Reading the FliW surface through a series of antibody edits

Our target today is the flagellar assembly factor FliW from an unclassified Geomicrobium, and our binder is an antibody Fv, one heavy and one light chain, with residues numbered by simply counting along each chain.

The target sequence: MKVSTKYFGEVESDLTEVIQFPYGLPGFEREKQFILLPFGADTDSPFHVLQSITRAEVAFIVADVFQFFPEYEVEISESDVLALELENEYRTALWGLITIKEPFADSTMNLVAPVVINVEKKLAKQSFKDHTTYTRKERLFRQVKEG

The starting binder, heavy chain then light: VH: QVQLVQSGAEVKKPGSSVKVSCKASGGNFDAYSIGWVRQAPGQGLEWVGSVLPMNGVANYARKFQGRVTITADKSSNIAYMELTSLRFEDTAVYYCARLVRLKGLEHPLLGALYFVVWGQGTTVTVSS VL: QSALTQPPSASGSPGQSVTISCTGTYNDVGLVHSASWYQQHAGKVPKLMIFEVSKRASGVPDRFSGSKSGNTASLTVSGLQAEDEADYYCSSRVSRRNIYVFGGGTKLTVL

Predicted structure:
């Protein structure tokens, strides 16, 4: 299957790699099918692109929350558990939407609304958290103290 | 091609501290997590913790929480593991390893990392 | 106590197949979904053989294979050769906070 992408032109993708978003994303509720692509030339980068398979201009920079915020605390609502058919935490991924800034060191992740993913069933949704101390603009790069 | 070269063997007294270094050459040091794994004589492998050099964020095994600090210096491409309040049972070979997110049909979604490139090991002996 | 249990030893004759198991302490299939296998010869550093349950690392012969069933991952070495004598460790992510564990290891003896 060929997919037109925001950053990489056309790419070949397997149908088994498609992640289903039954509710789309806020502001993009009609976009229900996405693939995950490496961001940049180095496939080992922690950053990825969540790319709509139907609209090339619909794409989001994402990364695993726990690579940047190992102490992140989240409670997944019962409705999200049912909607995503979640069985346990080992098959559940949490990815954060990233806002790239200039300079790159000022880039942020949205920790109020992570993307929650059933890895086995490839079902996902953006899950909004009430009563959190996190913000939509958590800095990815903590300032290194002056040495 | 990526290589990891560790600092030399250490002999330490109980109650002291040790800081082991791991210098990376090749590859994008910032993009890989560096993990630390130890092996006591005649024993199995034990994960100690890891750090992502890009942002300096570390994870630790519960057993070592409070005694271990894992850091990375991006300017020199060196990761460090410091273990404090040393005990006789801390006698082990300490390995650093580059943890990598390998590709597969389910790979990006799993978030798992794998210990792909290993340093030569640093022997730490705790002896009175 | 490791969250991953391996038999302490296994053995086989040259040309035979040997299977080493790795079972999660809890009946939680998630513990083995990211299972990986490491080979360590005496006095040497560990080497990644299998990742993501069944995928061979670069340069690993196809006589090494991985699988899972329920909460148990397995490493199978077919066509056993003398150089396969080593310790074998499974590993898995046990928390989405990127917490990892190794099994206790299995000493494979080639008879």
């Amino acid at each position: 299957m060929k997919v037109s992408t925001k950053y990489f032109g056309e790419v070949e993708s397997d149908l088994t790699e498609v992640i289903q978003f039954p509710y789309g994303l806020p502001g993009f509720e009609r976009e229900k099918q996405f693939i995950l692509l490496p961001f940049g030339a180095d496939t080992d980068s922690p950053f990825h692109v969540l790319q709509s398979i139907t609209r090339a201009e619909v794409a989001f920079i994402v990364a695993d929350v726990f690579q940047f915020f190992p102490e992140y605390e989240v409670e997944i609502s019962e409705s999200d558990v049912l909607a995503l058919e979640l069985e346990n935490e080992y098959r559940t991924a949490l990815w954060g939407l990233i806002t790239i800034k200039e300079p790159f060191a000022d880039s942020t992740m949205n920790l109020v609304a992570p993307v929650v993913i059933n890895v086995e069933k490839k079902l996902a949704k953006q899950s909004f958290k009430d009563h959190t101390t996190y913000t939509r603009k958590e800095r990815l790069f903590r300032q290194v103290k002056e040495g | 091609q990526v290589q990891l070269v560790q600092s030399g063997a250490e002999v330490k007294k109980p109650g002291s501290s040790v800081k082991v270094s791991c210098k990376a050459s090749g590859g994008n040091f910032d993009a890989y997590s560096i993990g630390w794994v130890r092996q006591a004589p005649g024993q199995g492998l034990e994960w100690v913790g890891s750090v992502l050099p890009m942002n300096g964020v570390a994870n630790y095994a519960r057993k070592f929480q409070g005694r271990v600090t894992i850091t990375a210096d991006k300017s020199s491409n060196i990761a460090y593991m410091e273990l404090t309040s040393l005990r006789f049972e801390d006698t082990a070979v300490y390995y650093c390893a580059r943890l990598v997110r390998l590709k597969g049909l389910e790979h990006p979604l799993l978030g798992a990392l794998y210990f792909v490139v290993w340093g030569q090991g640093t022997t730490v002996t705790v002896s009175s | 106590q490791s969250a991953l249990t391996q038999p302490p030893s296994a053995s086989g004759s040259p040309g035979q197949s040997v299977t080493i198991s790795c079972t999660g302490t809890y009946n939680d299939v998630g513990l083995v979904h990211s299972a990986s296998w490491y080979q360590q010869h005496a006095g040497k550093v560990p080497k990644l053989m299998i990742f993501e349950v069944s995928k061979r690392a670069s340069g690993v012969p196809d006589r090494f294979s991985g699988s899972k069933s329920g909460n148990t991952a397995s490493l199978t070495v077919s066509g056993l050769q003398a150089e396969d004598e080593a310790d074998y460790y499974c590993s898995s992510r046990v928390s989405r906070r990127n917490i990892y564990v190794f099994g206790g290891g299995t000493k494979l003896t080639v008879l």

Every structure and every binding outcome I describe is a computed estimate, and only experiments could confirm it.

The first candidate carries two edits, heavy valine 57 to leucine and light leucine 31 to phenylalanine. In the template, heavy Val57 sits in the second heavy loop against the target's Phe68 and Pro70, while light Leu31, in the first light loop, rests on the target's Tyr90. Versus the template, this pair is predicted to bind far worse. The model doesn't settle on a pose it trusts, so there are no new contacts to read, and we can't say which edit does the damage. The template stays as it is.

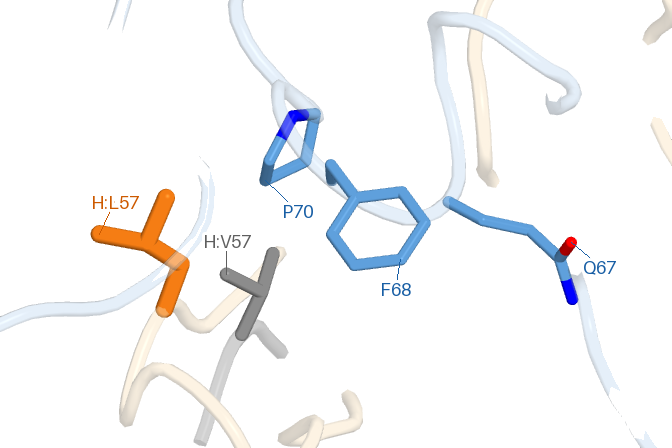
Heavy valine 57 to leucine, with the old side chain in gray, the new one in orange, and the target's Gln67, Phe68 and Pro70 in blue. Only one of the repeated predictions is pictured each time, with dashes for its possible hydrogen bonds; the discussion ignores those that don't recur across predictions.

Next, a single edit in the third light loop: light arginine 97 to valine. The arginine lies against the target's Phe66, hydrogen-bonds to the backbone of Pro70 and Tyr72, and forms a salt bridge with Glu73. Once valine is in the sequence, predicted affinity will be about the same. Val97 keeps only a light touch on Phe66. Elsewhere, light His33 now contacts Glu120 and light Arg96 hydrogen-bonds to Thr92, which may make up for the lost salt bridge. A tie changes nothing, so the template keeps its arginine.

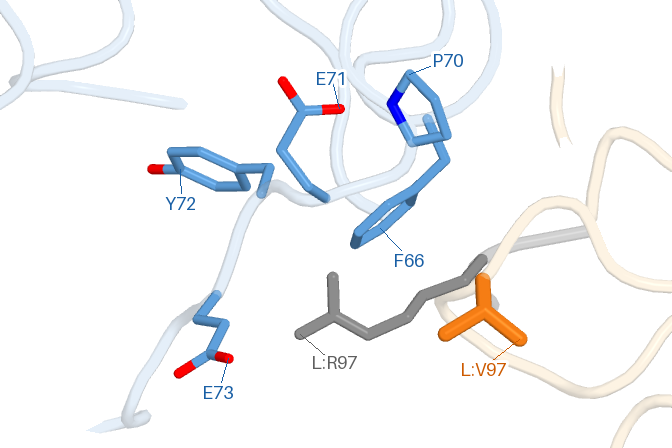
Light arginine 97 to valine, shown with the target's Phe66, Pro70, Glu71, Tyr72 and Glu73.

The next candidate pairs heavy methionine 54 to phenylalanine with light aspartate 28 to glutamate. Met54, in the second heavy loop, nestles against the target's Pro46, Phe47 and Phe141. Asp28, in the first light loop, leans on Tyr90. When both are introduced into the template, predicted binding to the target is greatly weakened. Again the model offers no pose worth interpreting, so the cause stays open, and so does the share of each edit. We go back to the template.

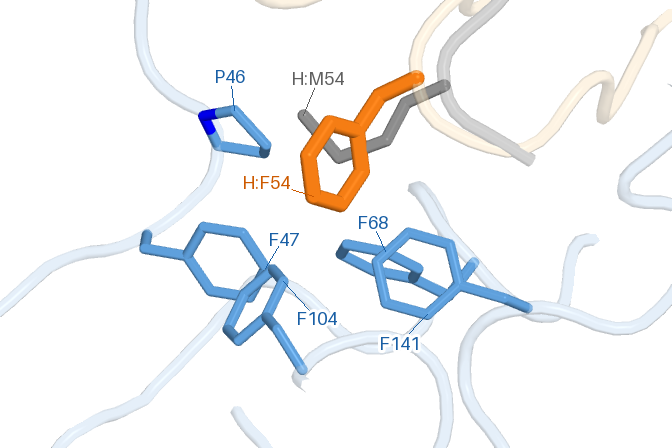
Heavy methionine 54 to phenylalanine, shown with the target's Pro46, Phe47, Phe68, Phe104 and Phe141.

Now three edits together: heavy alanine 31 to leucine, heavy tyrosine 32 to tryptophan, and light serine 95 to asparagine. The two heavy residues sit in the first heavy loop. Ala31 grazes the target's Asp42, Asp44, Ser45 and Pro46, and Tyr32 lies on Asp44. Ser95, in the third light loop, only brushes Tyr90. Versus the template, the trio is predicted to bind far better. The heavy edits show only light contacts. The clearest gain is at light Asn95, which hydrogen-bonds to the backbone of Tyr90 and Thr92, as a polar amide can. That probably helps, but nothing here separates the three edits. All three go into the template.

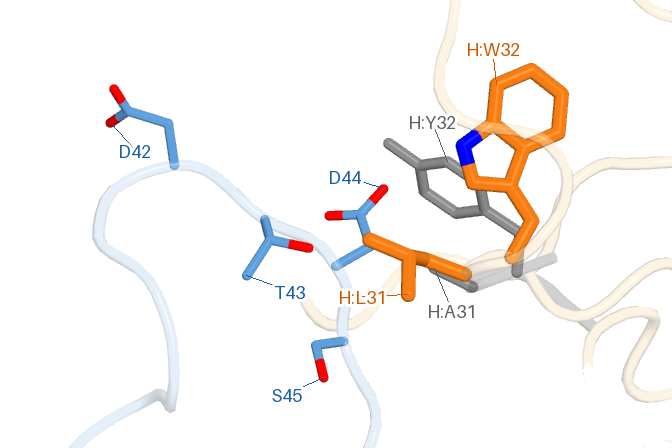
Heavy alanine 31 to leucine and heavy tyrosine 32 to tryptophan, shown with the target's Asp42, Thr43, Asp44 and Ser45.

From that new template, one edit in the long third heavy loop: heavy proline 108 to leucine. The proline barely reaches the target's Trp95. Once leucine is in the sequence, predicted affinity will be higher. Leu108 packs against both His48 and Trp95, and the likely reason is simply that a larger greasy side chain covers more of that surface. Some neighbors shift too: heavy Leu52 gives up Phe68, while heavy Leu105 picks up Glu17. Leucine 108 joins the template.

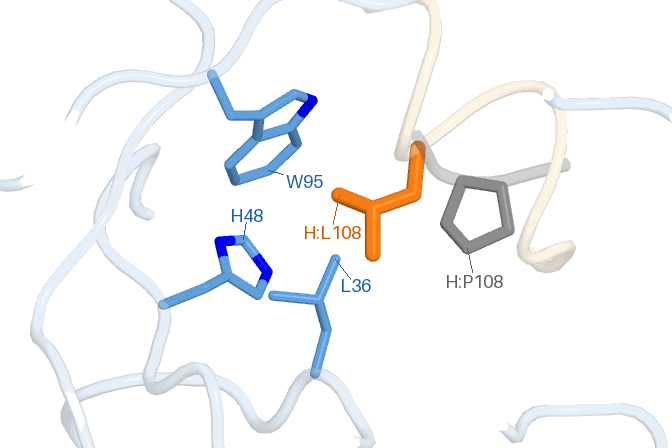
Heavy proline 108 to leucine, shown with the target's Leu36, His48 and Trp95.

We return to heavy position 57 with valine 57 to tyrosine, alongside light histidine 33 to glutamine. At this stage Val57 packs on the target's Pro70, and His33, in the first light loop, packs on Arg91. When these two are introduced into the template, predicted binding to the target is weakened. Tyr57 still lies on Pro70, but Gln33 only grazes Arg91, and heavy Asn55 loses a hydrogen bond to the backbone of Gln67. Either edit could be responsible. The template is unchanged.

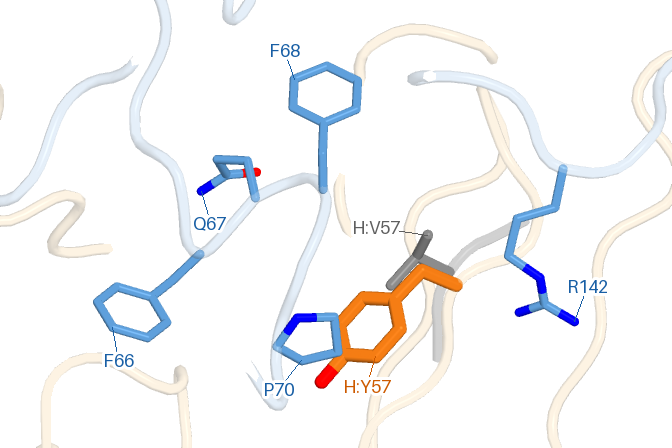
Heavy valine 57 to tyrosine, shown with the target's Phe66, Gln67, Phe68, Pro70 and Arg142.

Another triple: heavy arginine 101 to asparagine, heavy leucine 105 to tyrosine, and light arginine 96 to isoleucine. Arg101 hydrogen-bonds to the backbone of the target's Thr43 and Ser45. Leu105 packs on Glu17 and Lys122. Light Arg96 packs on Phe66 and Leu94 and hydrogen-bonds to the backbone of Glu89 and Thr92. Versus the template, this candidate is predicted to bind far worse. No trustworthy pose comes out, so we can't trace the loss to any one of the three. The template holds.

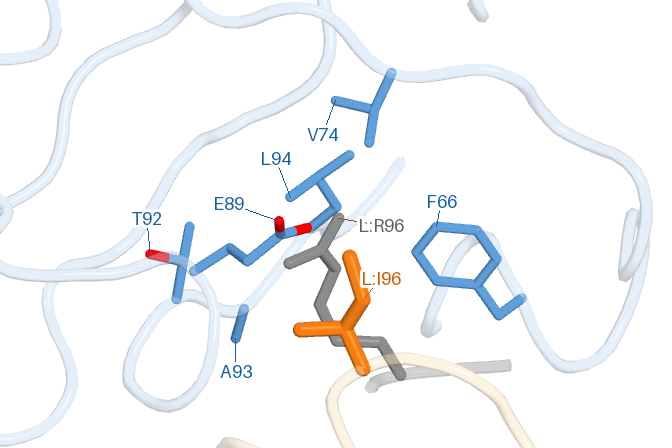
Light arginine 96 to isoleucine, shown with the target's Phe66, Val74, Glu89, Thr92, Ala93 and Leu94.

Back to heavy 108, now with leucine 108 to aspartate. The leucine is the one packed on the target's His48 and Trp95. Once aspartate is in the sequence, predicted affinity will be far lower. Asp108 finds no steady partner on the target, and heavy Leu31 also lets go of Asp42, Asp44 and Ser45. A salt bridge from light Arg93 to Asp64 appears, without rescuing the design. The likely reason is that a charged side chain is a poor replacement for a greasy one beside Trp95. Leucine stays.

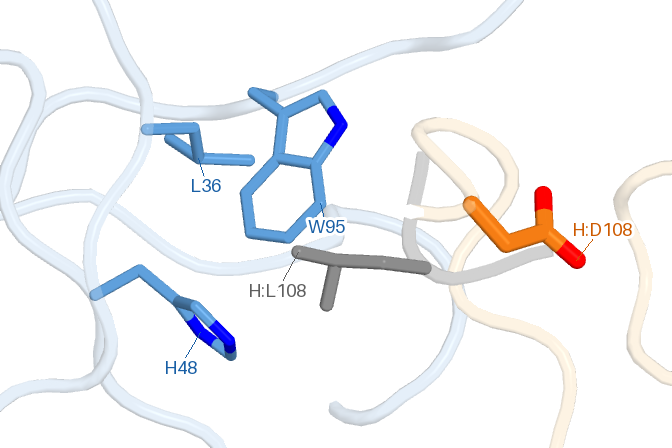
Heavy leucine 108 to aspartate, shown with the target's Leu36, His48 and Trp95.

Two light-chain edits now: light leucine 31 to tyrosine and light arginine 97 to serine. Leu31 barely meets the target's Tyr90, and Arg97 packs on Phe66 and bridges to Glu73. When the pair is introduced into the template, predicted binding to the target is improved. Tyr31 packs on both Tyr90 and Arg91, while Ser97 just touches Phe66. An aromatic side chain suits a neighbor like Tyr90, so Tyr31 may be the helpful half, especially as valine at 97 came out even earlier. Still, the two are never tested apart. Both enter the template.

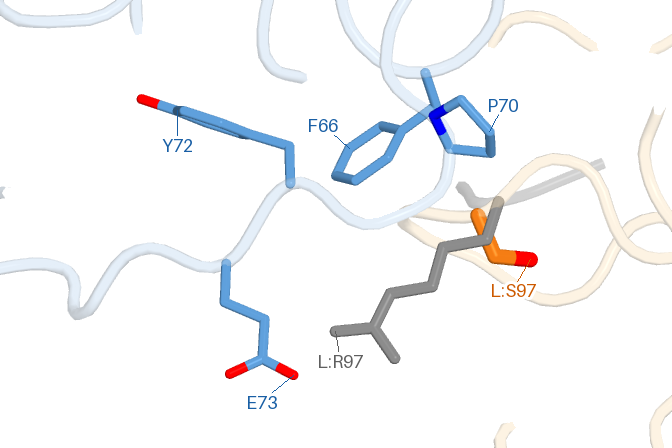
Light arginine 97 to serine, shown with the target's Phe66, Pro70, Tyr72 and Glu73.

A single edit in the same first light loop: light asparagine 27 to lysine. The asparagine only skims the target's Tyr90. Versus the template, the lysine version is predicted to bind about equally well. Lys27 skims Tyr90 just as lightly, and a residue at the margin probably has little to gain or lose. The asparagine stays.

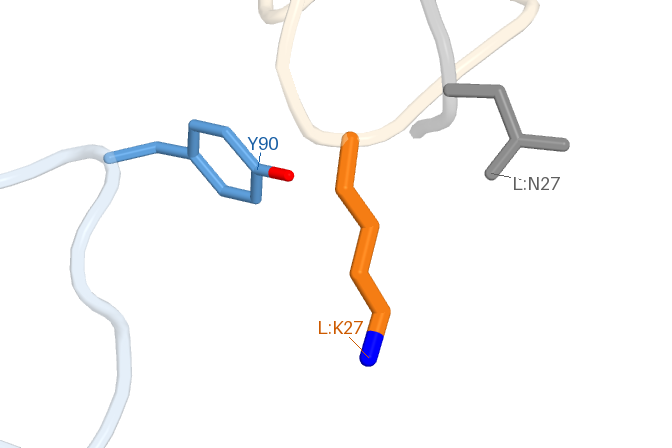
Light asparagine 27 to lysine beside the target's Tyr90, with the old binder laid onto the new pose.

Next come heavy leucine 52 to valine, light arginine 96 to tryptophan, and light asparagine 98 to lysine. Leu52 packs on the target's Gln67. Arg96 packs on Phe66, hydrogen-bonds to the backbone of Val74 and forms a salt bridge with Glu89. Asn98 brushes Phe66 and Gln67. Once all three are in the sequence, predicted affinity will be far lower. Yet Trp96 touches more of the target than the arginine did, and Lys98 gains a salt bridge with Asp64. Val52 does lose most of its hold on Gln67, but the contacts don't account for so large a drop. The template stands.

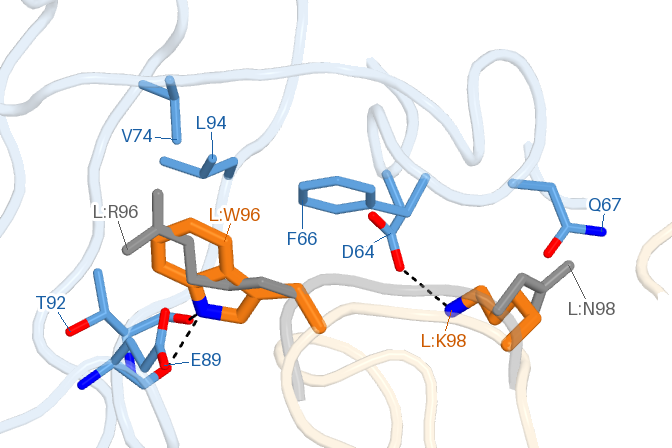
Light arginine 96 to tryptophan and light asparagine 98 to lysine, shown with the target's Asp64, Phe66, Gln67, Val74, Glu89, Thr92 and Leu94.

Three heavy edits: asparagine 55 to isoleucine, valine 57 to isoleucine, and leucine 108 to tryptophan. Asn55 packs on the target's Phe68 and Phe141, Val57 on Pro70, and Leu108 on Leu36 and His48. When they are introduced into the template, predicted binding to the target is strongly weakened. The new side chains hold those contacts and even add some, with Ile57 reaching Phe68 and Trp108 reaching Pro38. But heavy Arg101 loses its hydrogen bond to the backbone of Asp44. Tryptophan may be too bulky at 108, though this trio can't prove it. We keep the template.

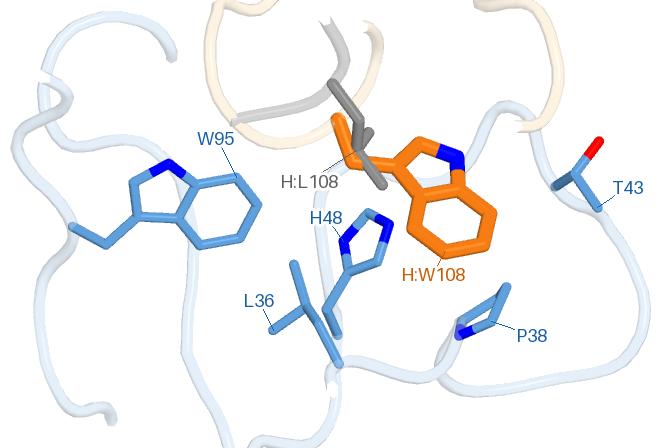
Heavy leucine 108 to tryptophan, shown with the target's Leu36, Pro38, Thr43, His48 and Trp95.

That brings us to Arg101 by itself: heavy arginine 101 to glutamate. The arginine hydrogen-bonds to Gln67 and to the backbone of Asp44, and packs on Ser45 and Pro46, all on the target. Versus the template, the glutamate version is predicted to bind far worse. Glu101 keeps a single hydrogen bond, to His48. The likely reason is charge, since a negative side chain is unwelcome near Asp44. Arginine remains.

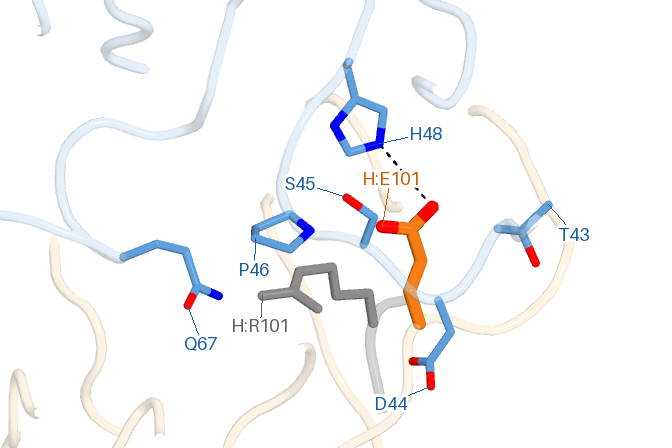
Heavy arginine 101 to glutamate, shown with the target's Thr43, Asp44, Ser45, Pro46, His48 and Gln67.

Now heavy lysine 103 to aspartate, heavy leucine 108 to proline, and light serine 97 to arginine. Lys103 lightly touches the target's Thr43 and Asp44, Leu108 packs on Leu36 and His48, and Ser97 grazes Phe66. Once these are in the sequence, predicted affinity will be far lower. Arg97 recovers its salt bridge with Glu73, but Pro108 only brushes Trp95 and Asp103 only brushes Thr43. Losing the greasy contact at 108 probably contributes, though the shares can't be divided. The template carries on.

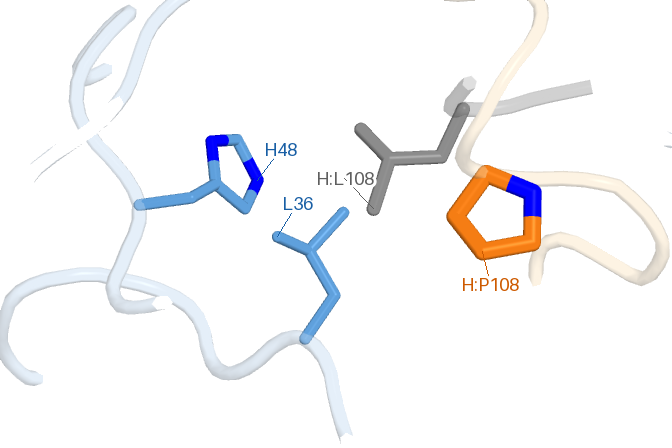
Heavy leucine 108 to proline, shown with the target's Leu36 and His48.

Arg101 again, this time heavy arginine 101 to leucine. The contacts at stake are the same: Gln67, the backbone of Asp44, Ser45 and Pro46. When leucine is introduced into the template, predicted binding to the target is weakened, though less severely than with glutamate. Leu101 only grazes Thr43, Ser45 and His48. A greasy side chain can't replace the arginine's hydrogen bonds, which is the likely cost. Arginine stays.

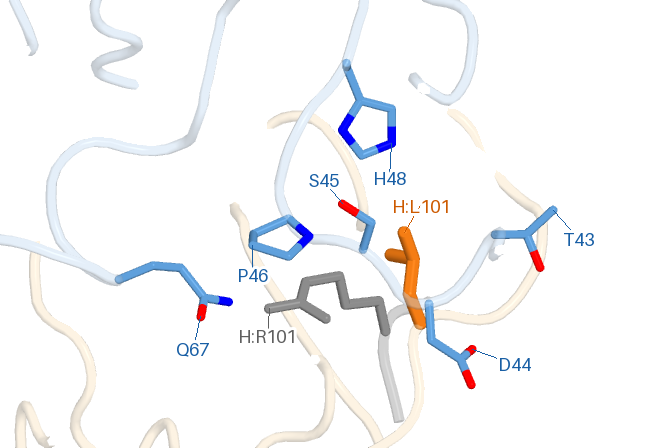
Heavy arginine 101 to leucine, shown with the target's Thr43, Asp44, Ser45, Pro46, His48 and Gln67.

Then heavy leucine 113 to methionine with light arginine 96 to leucine. Leu113 has no steady contact with the target. Arg96 packs on Phe66, hydrogen-bonds to the backbone of Val74 and bridges to Glu89. Versus the template, this pair is predicted to bind better. Met113 barely touches Gln67, while Leu96 packs on Phe66, Val74, Glu89 and Leu94. A greasy side chain suits Phe66 and Leu94, so Leu96 may matter more, but the edits arrive together. Both are carried forward.

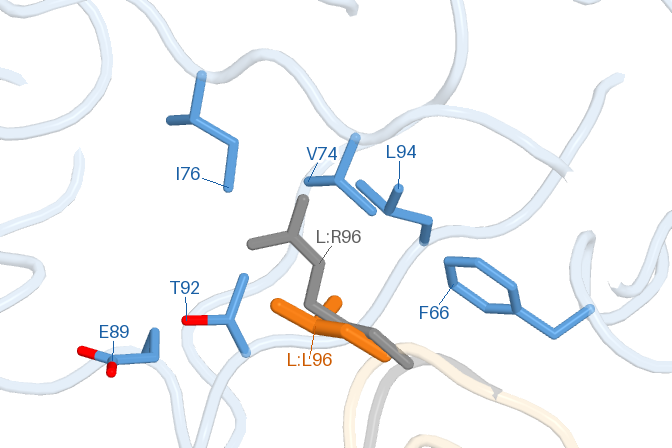
Light arginine 96 to leucine, shown with the target's Phe66, Val74, Ile76, Glu89, Thr92 and Leu94.

That last template is the best design overall, predicted to bind far better than the start. It carries heavy Leu31, Trp32, Leu108 and Met113, and light Tyr31, Asn95, Leu96 and Ser97.

The final binder, heavy chain then light: VH: QVQLVQSGAEVKKPGSSVKVSCKASGGNFDLWSIGWVRQAPGQGLEWVGSVLPMNGVANYARKFQGRVTITADKSSNIAYMELTSLRFEDTAVYYCARLVRLKGLEHLLLGAMYFVVWGQGTTVTVSS VL: QSALTQPPSASGSPGQSVTISCTGTYNDVGYVHSASWYQQHAGKVPKLMIFEVSKRASGVPDRFSGSKSGNTASLTVSGLQAEDEADYYCSSRVNLSNIYVFGGGTKLTVL

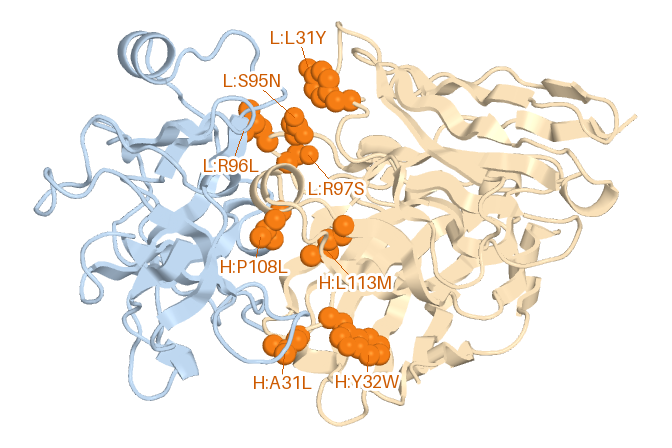
The whole final complex, target in pale blue and binder in pale orange, with the side chains that differ from the start as orange spheres.

So what does this target want from a binder? The predictions speak most clearly at two heavy positions. At 108, beside Leu36, His48 and Trp95, they favor leucine: proline gives less, aspartate is much worse, and tryptophan fails in company. At 101, near Asp44 and Gln67, they favor arginine, whose hydrogen bonds leucine can't replace and whose charge glutamate reverses.

On the light chain, they favor an aromatic tyrosine at 31 against Tyr90, an asparagine at 95 that can bond to the target's backbone, and a leucine at 96 over Phe66 and Leu94. Each arrived with other edits, so hold these more loosely. Isoleucine and tryptophan at 96 both sat in failing combinations, so being greasy may not be enough there. Light 97 appears not to need its salt bridge with Glu73, and light 27 appears tolerant.

Heavy Leu31 and Trp32 belong to a strongly favored trio, but their own shares are unknown. Heavy Met54 and Val57 are best left alone for now, since every candidate that changed them lost, always with another edit alongside. And be wary of counting contacts: the tryptophan at light 96 touched more of the target, in a candidate predicted to bind far worse.